# Side-chain changes in a minibinder against a PadR family regulator

A protein surface that mixes greasy side chains, charges and exposed backbone poses an awkward problem: a binder must cover the nonpolar parts while replacing the hydrogen bonds that the polar parts made with water. The surface here, formed from helices, strands and loops, belonged to a PadR family DNA-binding transcriptional regulator from Haloarcula.

Target sequence: MMNDLNNTERDMLTVIAGLDAPMGTEITAELEEYYDTEVTAGRIYPQLDAMIEKGLIRKEDKNGLANEYYLTKRGVRDLQAHREWENQYLAPIDELST

Starting binder, 64 residues: SPELAGVDPGQIWYENGRDDPDPTRFQALLERSRGARKDEYIRILISWFATRDKAAIRAALAAA

Structure prediction before any mutation:
């Protein structure tokens, strides 16, 4: 399995998966909270477009004033593959959580 | 403001404001749309998108 996700793409896919069809401003707010730093529109929207070009996500126009973002099947599979890879190494600490 | 819940000011700026010869004014409008008077500035951005009247947006931004 070859995983082309960089750290930012993985974080954005994770947020999109958890928020259910978020707008860009909702993705931005979650990333700002997670990174504890400002995330500018000049960075996030080109990144969303690049991820669409890669086939990781798609967008739908909501009302001409916003887009809603969805994982594609490829985006889901790539995110799941990363999680499965992580699980190989995280098993010892899982016994410390639940 | 419920009528603004489905509006993404960053998307409006990204699709419309970046082609301005002086993009710093539209970027400042976007930054203000995240502040204490966000509803006011979001409505200015919507007006710009709907009318494509960049002069009116610049005047509103300069006044605020």
């Amino acid at each position: 399995m070859m995983n082309d996700l960089n750290n930012t793409e993985r974080d954005m896919l994770t947020v999109i998966a958890g928020l259910d069809a978020p707008m860009g401003t909702e993705i931005t707010a979650e990333l700002e909270e997670y990174y504890d730093t400002e995330v500018t529109a000049g960075r996030i929207y080109p990144q969303l477009d690049a991820m669409i070009e890669k086939g990781l996500i798609r967008k739908e126009d909501k009302n001409g004033l916003a887009n809603e973002y969805y994982l594609t099947k490829r985006g889901v599979r790539d995110l799941q593959a990363h999680r499965e890879w992580e699980n190989q190494y995280l098993a010892p600490i899982d016994e410390l959580s639940t | 403001s419920p009528e603004l819940a489905g509006v993404d000011p960053g998307q409006i700026w990204y699709e419309n404001g970046r082609d301005d010869p002086d993009p710093t004014r539209f970027q400042a409008l976007l930054e203000r749309s995240r502040g204490a008077r966000k509803d006011e500035y979001i409505r200015i951005l919507i007006s710009w998108f709907a009318t494509r009247d960049k002069a009116a947006i610049r005047a509103a931004l300069a006044a605020a």

All structures were computed, and effects on binding were inferred from those models rather than measured. The starting binder, which had no reliable docked position, served as the current lead until a mutant surpassed it.

## Trp13 to Phe, Arg34 to Phe

With Trp13 and Arg34 both changed to Phe, the binder likely ranked below the current lead. Helix 1 received a smaller ring and a loop lost a positive charge, but neither design docked convincingly, so no contacts could explain the decline.

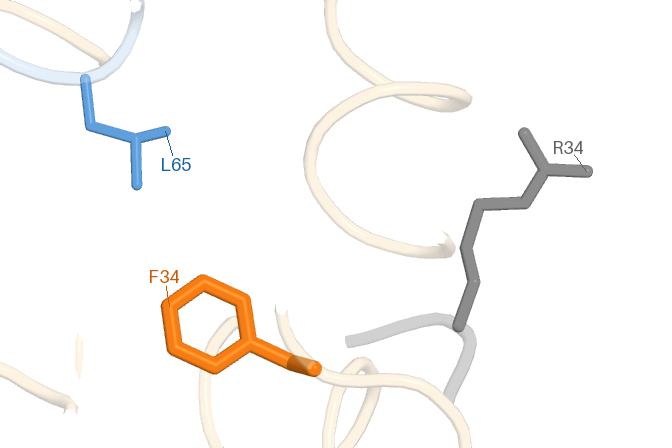
Binder Arg34 to Phe near target Leu65, with the old binder overlaid on the new pose, the old side chain gray, the new one orange and target residues blue. The close-ups each come from a single predicted structure, whose polar contacts are dashed; a bond that most other predictions lack is treated as absent in the text.

## Val7 to Pro, Gln11 to Asn, Ile12 to Arg

With Val7 to Pro, Gln11 to Asn and Ile12 to Arg, the predicted hold on the target loosened. Proline restricted the first loop, while helix 1 gained a shorter amide and a charge. The pose remained uncertain.

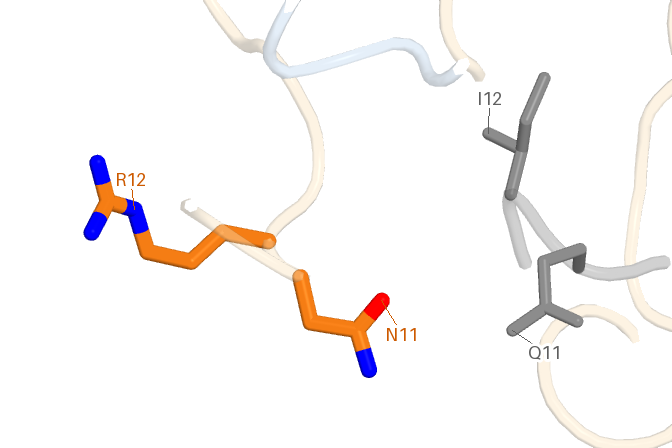
Binder Gln11 to Asn and Ile12 to Arg, old binder overlaid on the new pose, with no target residue close enough to draw.

## Val7 to Gln, Asp8 to Leu, Leu30 to Asp

Val7 to Gln, Asp8 to Leu and Leu30 to Asp together hindered predicted binding. They reversed the polar and nonpolar character of neighboring loop positions and added an acid to helix 2, without producing a dependable interface.

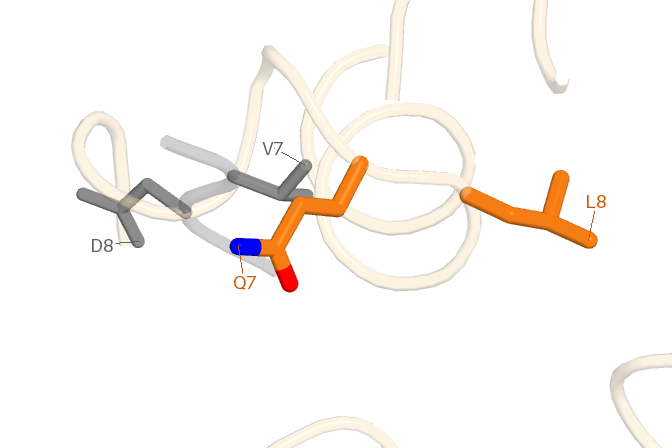
Binder Asp8 to Leu and Val7 to Gln, old binder overlaid on the new pose, with no target residue within drawing range.

## Asp8 to Ala, Gln11 to Val, Tyr14 to Arg

The mutant carrying Asp8 to Ala, Gln11 to Val and Tyr14 to Arg was expected to bind worse. It gave up a loop carboxylate and, on helix 1, an amide and an aromatic ring. Docking stayed too doubtful to show which mattered.

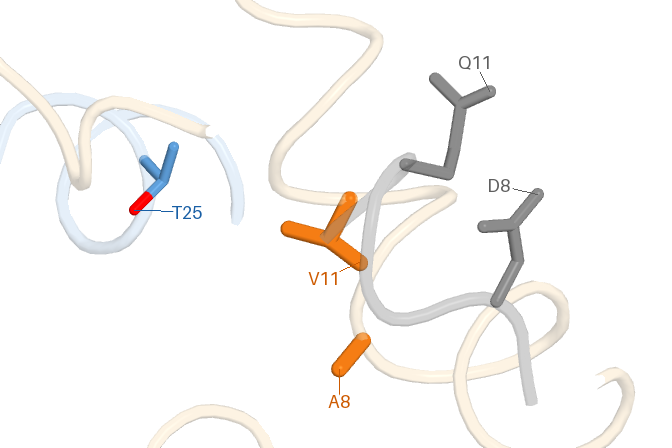
Binder Asp8 to Ala and Gln11 to Val with target Thr25, old binder overlaid on the new pose.

## Val7 to Thr, Arg34 to Lys

With Val7 to Thr and Arg34 to Lys, the binder likely ranked alongside the current lead. These loop changes were conservative, preserving shape and charge respectively. The binder still lacked a settled position, and neither change was kept.

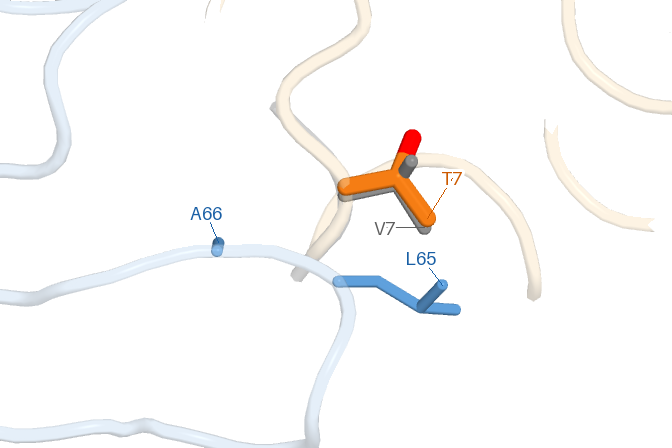
Binder Val7 to Thr beside target Leu65 and Ala66.

## Ala5 to Arg, Gly10 to Lys, Gln11 to Tyr

With Ala5 to Arg, Gly10 to Lys and Gln11 to Tyr, the modelled hold weakened. Bulk and positive charge were added to the first loop and helix 1, but no trustworthy contacts emerged to explain the result.

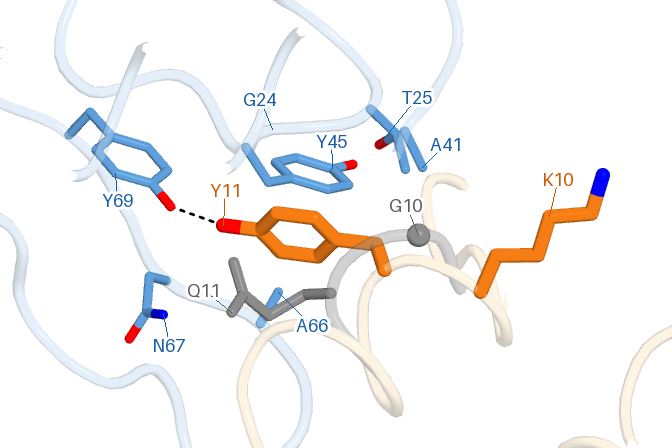
Binder Gln11 to Tyr and Gly10 to Lys among target Gly24, Thr25, Ala41, Tyr45, Ala66, Asn67 and Tyr69.

## Tyr14 to Asn, Glu15 to Tyr, Ile46 to Phe

Tyr14 to Asn, Glu15 to Tyr and Ile46 to Phe were predicted to hinder binding. Helix 1 lost an acid and had its ring moved along one position, while helix 3 gained a ring. Placement was again unresolved, and the starting binder remained the current lead.

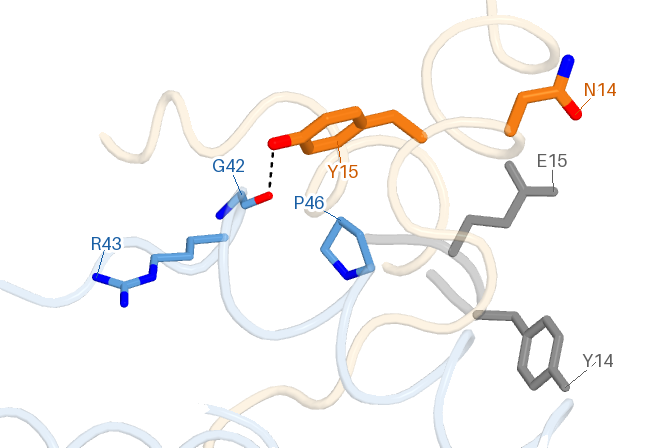
Binder Tyr14 to Asn and Glu15 to Tyr with target Gly42, Arg43 and Pro46, old binder overlaid on the new pose.

## Ala5 to Met, Phe49 to Ala

The mutant with Ala5 to Met and Phe49 to Ala was predicted to bind far better, and became the current lead. A credible pose appeared, in which the binder's first loop and helix 1 lay against the target.

Neither new side chain contributed much contact. Met5, in the loop, only grazed target Met23, and Ala49, in helix 3, touched nothing consistently. One possibility was that the rigid Phe49 ring had obstructed docking near target Gly64 and Leu65, although this pair of changes could not establish that.

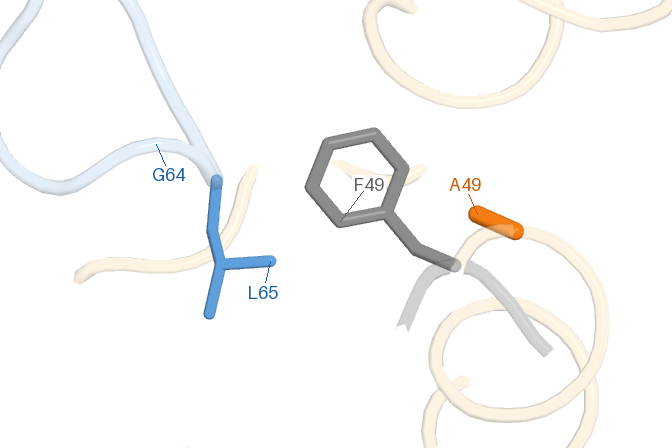
Binder Phe49 to Ala beside target Gly64 and Leu65.

## Asp8 to Thr, Glu31 to Leu, Ile46 to Phe

With Asp8 to Thr, Glu31 to Leu and Ile46 to Phe, the binder likely ranked far below the current lead, and its pose became unreliable. Binder Asp8 had hydrogen-bonded to target Tyr45 and the backbone of Gly24 and Thr25, packed against Thr25 and Ala66, and paired its own backbone with that of Leu65. Binder Glu31, in helix 2, had rested on target Thr40 and bonded to the backbone of Ala41, while binder Ile46 had packed against target Leu65.

Carboxylates are good acceptors for backbone NH groups, so removing these acids plausibly cost important anchors, though the larger ring at 46 may also have interfered.

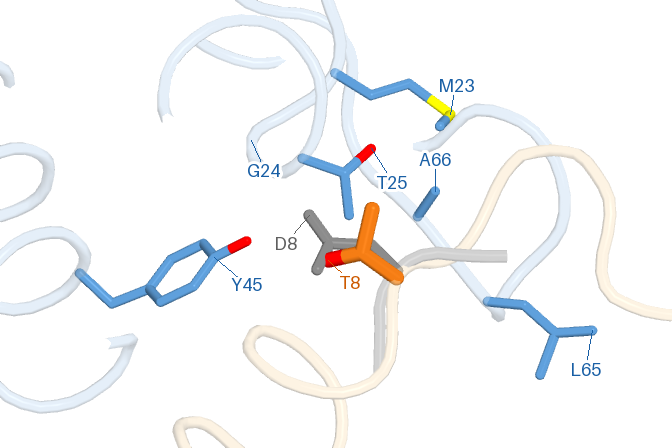
Binder Asp8 to Thr, overlaid on the earlier pose, among target Met23, Gly24, Thr25, Tyr45, Leu65 and Ala66.

## Val7 to Phe, Asp8 to Phe, Glu31 to Gln

With Val7 to Phe, Asp8 to Phe and Glu31 to Gln, the predicted hold loosened greatly and docking became uncertain. Binder Val7 had packed against target Leu65. A ring at 8 could not reproduce the aspartate's side-chain hydrogen bonds, a likely cost, but the other changes could have shared the blame.

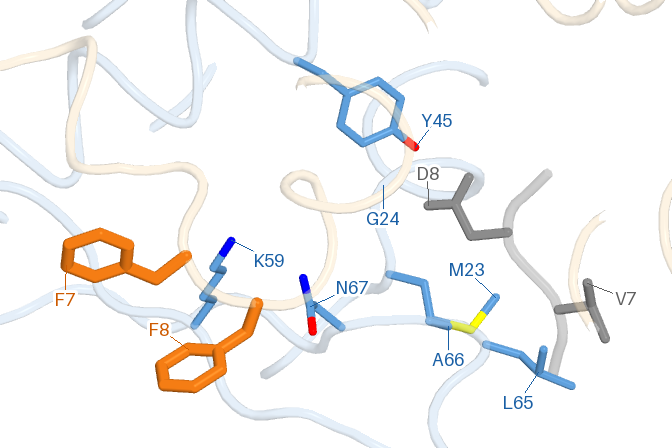
Binder Asp8 to Phe and Val7 to Phe, overlaid on the earlier pose, among target Met23, Gly24, Tyr45, Lys59, Leu65, Ala66 and Asn67.

## Met5 to Ala, Pro23 to Val

Met5 to Ala with Pro23 to Val was essentially neutral for predicted binding, and was not adopted. Ala5 brushed target Met23 just as methionine had, and binder position 23, in helix 2, made no lasting contact either way. The apparent dispensability of Met5 pointed to position 49 as the source of the earlier gain.

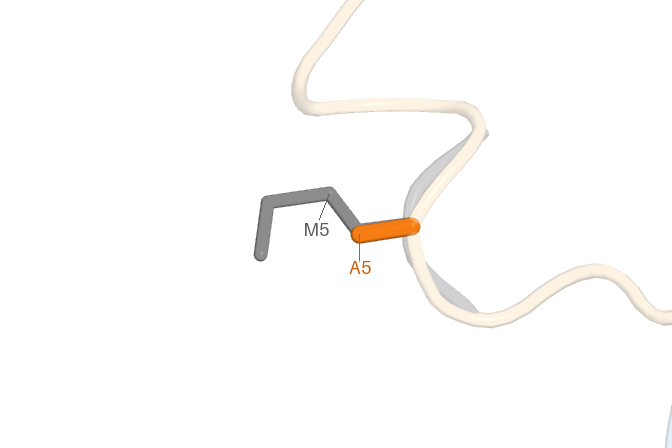
Binder Met5 to Ala, with no target residue near enough to draw.

## Gly10 to Ser, Ile12 to Leu, Glu31 to Thr

The mutant with Gly10 to Ser, Ile12 to Leu and Glu31 to Thr was expected to bind far worse, and no longer docked reliably. In helix 1, Gly10 had lightly touched target Ala41 and Tyr45, and Ile12 had packed on target Leu65. Serine may have crowded the approach, leucine may have fitted differently, or threonine may have fallen short of the Ala41 backbone.

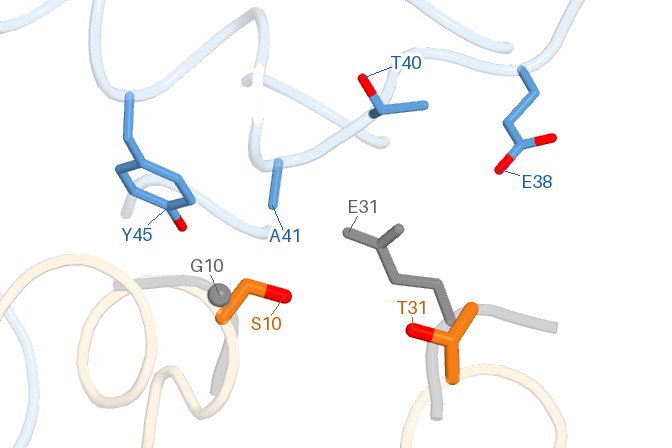
Binder Glu31 to Thr and Gly10 to Ser with target Glu38, Thr40, Ala41 and Tyr45.

## Met5 to Ala, Ala28 to Asn, Ser47 to Ala

With Met5 to Ala, Ala28 to Asn and Ser47 to Ala, the binder likely ranked level with the current lead, which was retained. Position 5 kept its glancing contact with target Met23. Positions 28 and 47, in helices 2 and 3, never engaged the target steadily, which probably explained their tolerance.

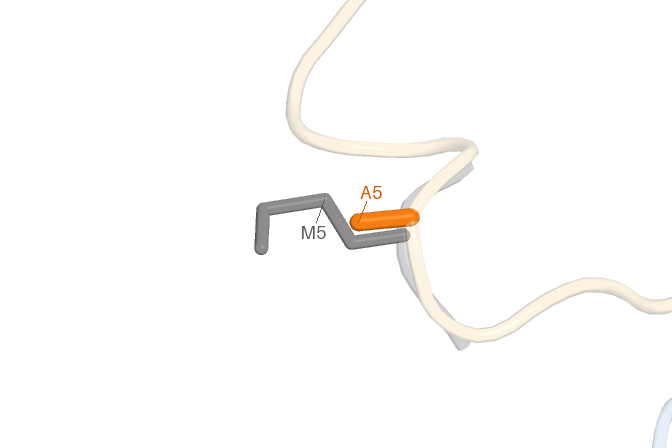
Binder Met5 to Ala, with no target residue in drawing range.

## Met5 to Ala, Ala49 to Lys, Ala63 to Glu

With Met5 to Ala, Ala49 to Lys and Ala63 to Glu, the predicted hold tightened, and all three changes entered the current lead. Lys49 hydrogen-bonded to the backbone of target Gly64, which alanine had not reached. Ala5 still skimmed target Met23, and position 63, in helix 4, remained without steady contact.

The lysine was thus the likeliest contributor, though it was not tested alone. Size alone seemed not to be the issue at 49: unlike phenylalanine, lysine can bend and offer an amino group to a backbone carbonyl.

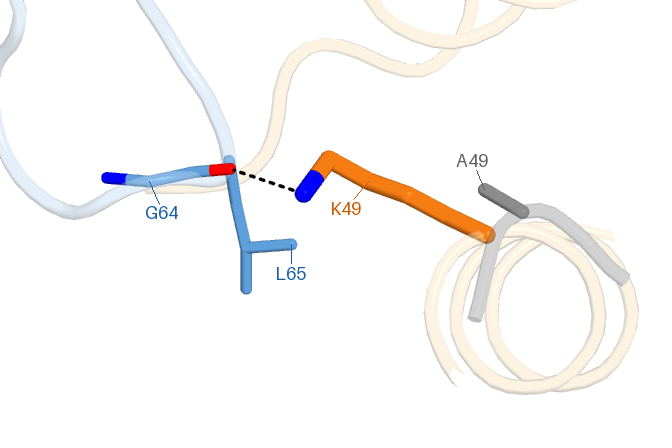
Binder Ala49 to Lys beside target Gly64 and Leu65.

## Tyr14 to Asp, Glu31 to Asp

Tyr14 to Asp with Glu31 to Asp severely hindered predicted binding and left no dependable pose. Binder Tyr14 had packed against Tyr45, Pro46 and Asp49 of a target helix and hydrogen-bonded to that Asp49. Aspartate removed the ring and would have set acid against acid. At 31, the charge survived, but the shorter chain may not have reached target Ala41.

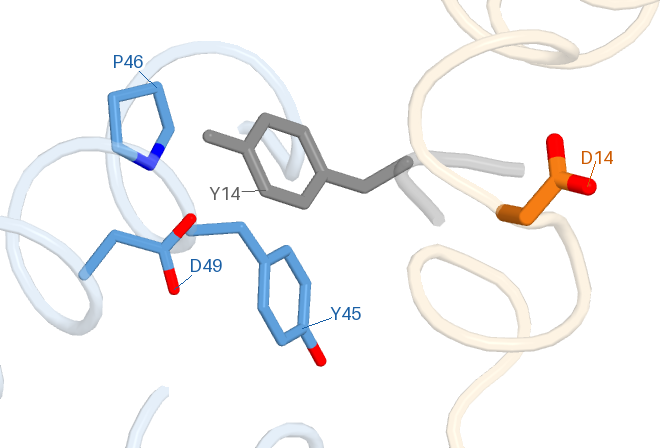
Binder Tyr14 to Asp, overlaid on the earlier pose, with target Tyr45, Pro46 and Asp49.

## Gln11 to Glu, Asp22 to Glu

The mutant with Gln11 to Glu and Asp22 to Glu was predicted to bind better, and became the current lead. Binder Gln11 had packed on target Tyr45, Ala66 and Asn67 and hydrogen-bonded to the backbone and side chain of Asn67. Glu11 kept those bonds, traded packing on Ala66 for packing on Tyr69, and gained a hydrogen bond to Tyr69.

A carboxylate accepts a tyrosine's hydroxyl proton in a hydrogen bond well, which may explain the gain. Position 22, in helix 2, made no steady contact before or after, although its contribution was not separated.

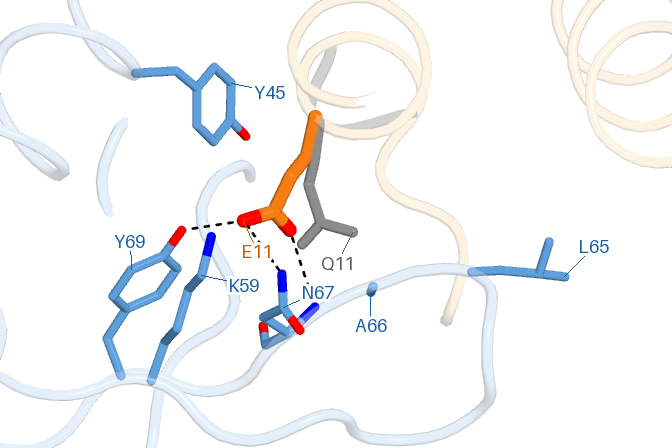
Binder Gln11 to Glu among target Tyr45, Lys59, Leu65, Ala66, Asn67 and Tyr69.

## Val7 to Trp, Glu31 to Arg

With Val7 to Trp and Glu31 to Arg, the binder likely ranked far below the current lead. Trp7 still packed on target Leu65. Arg31 kept contact with target Thr40 and turned an unfavorable approach to target Glu38 into a salt bridge, but lost the bond to the Ala41 backbone.

The first loop also suffered: binder Gly6 lost its backbone hydrogen bond to target Asn63, and binder Asp8 lost its bonds to the Gly24 and Leu65 backbones. The bulky indole may have displaced the loop, or arginine may have shifted the whole binder. A new salt bridge apparently could not repay these losses.

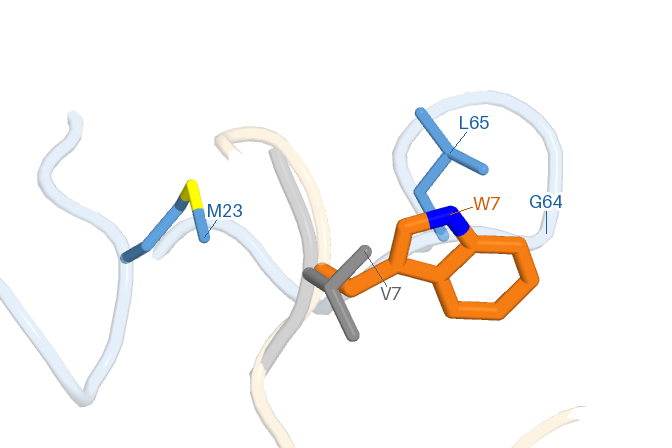
Binder Val7 to Trp with target Met23, Gly64 and Leu65.

## The resulting design

The best design was the mutant that introduced Glu11 and Glu22. It differed from the start by Gln11 to Glu, Asp22 to Glu, Phe49 to Lys and Ala63 to Glu, and was predicted to bind far better, through a confidently modelled interface.

Final sequence: SPELAGVDPGEIWYENGRDDPEPTRFQALLERSRGARKDEYIRILISWKATRDKAAIRAALAEA

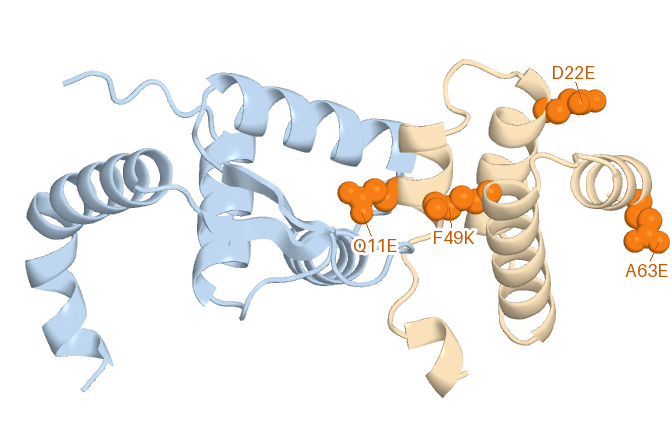
The final complex, with the target pale blue, the binder pale orange and side chains that differ from the start as orange spheres.

## What the target wanted from a binder

The predictions favored a binder that satisfied the target's exposed backbone: Asp8 at target Gly24, Thr25 and Leu65, Gly6 at Asn63, Glu31 at Ala41, and a flexible donor, Lys49, at Gly64. Acids on helix 1 suited the target's strands, with Glu11 bonding to Asn67 and Tyr69, and Glu15 bonding to Asn67 and forming a salt bridge with Lys59.

For packing, the models favored aliphatic Val7, Ile12 and Ile46 around target Leu65, aromatic Trp13 over Ala41 and Gly42, and Tyr14 against Tyr45 and Pro46, with its hydroxyl available to target Asp49. Binder positions 5, 23, 28 and 47 tolerated the changes tried.

The predictions argued against rings at 7, 46 and 49, and against replacing Asp8, Tyr14 or Glu31, despite the last one's proximity to target Glu38. Because every mutant combined changes, these cautions applied more firmly to the combinations than to any single residue.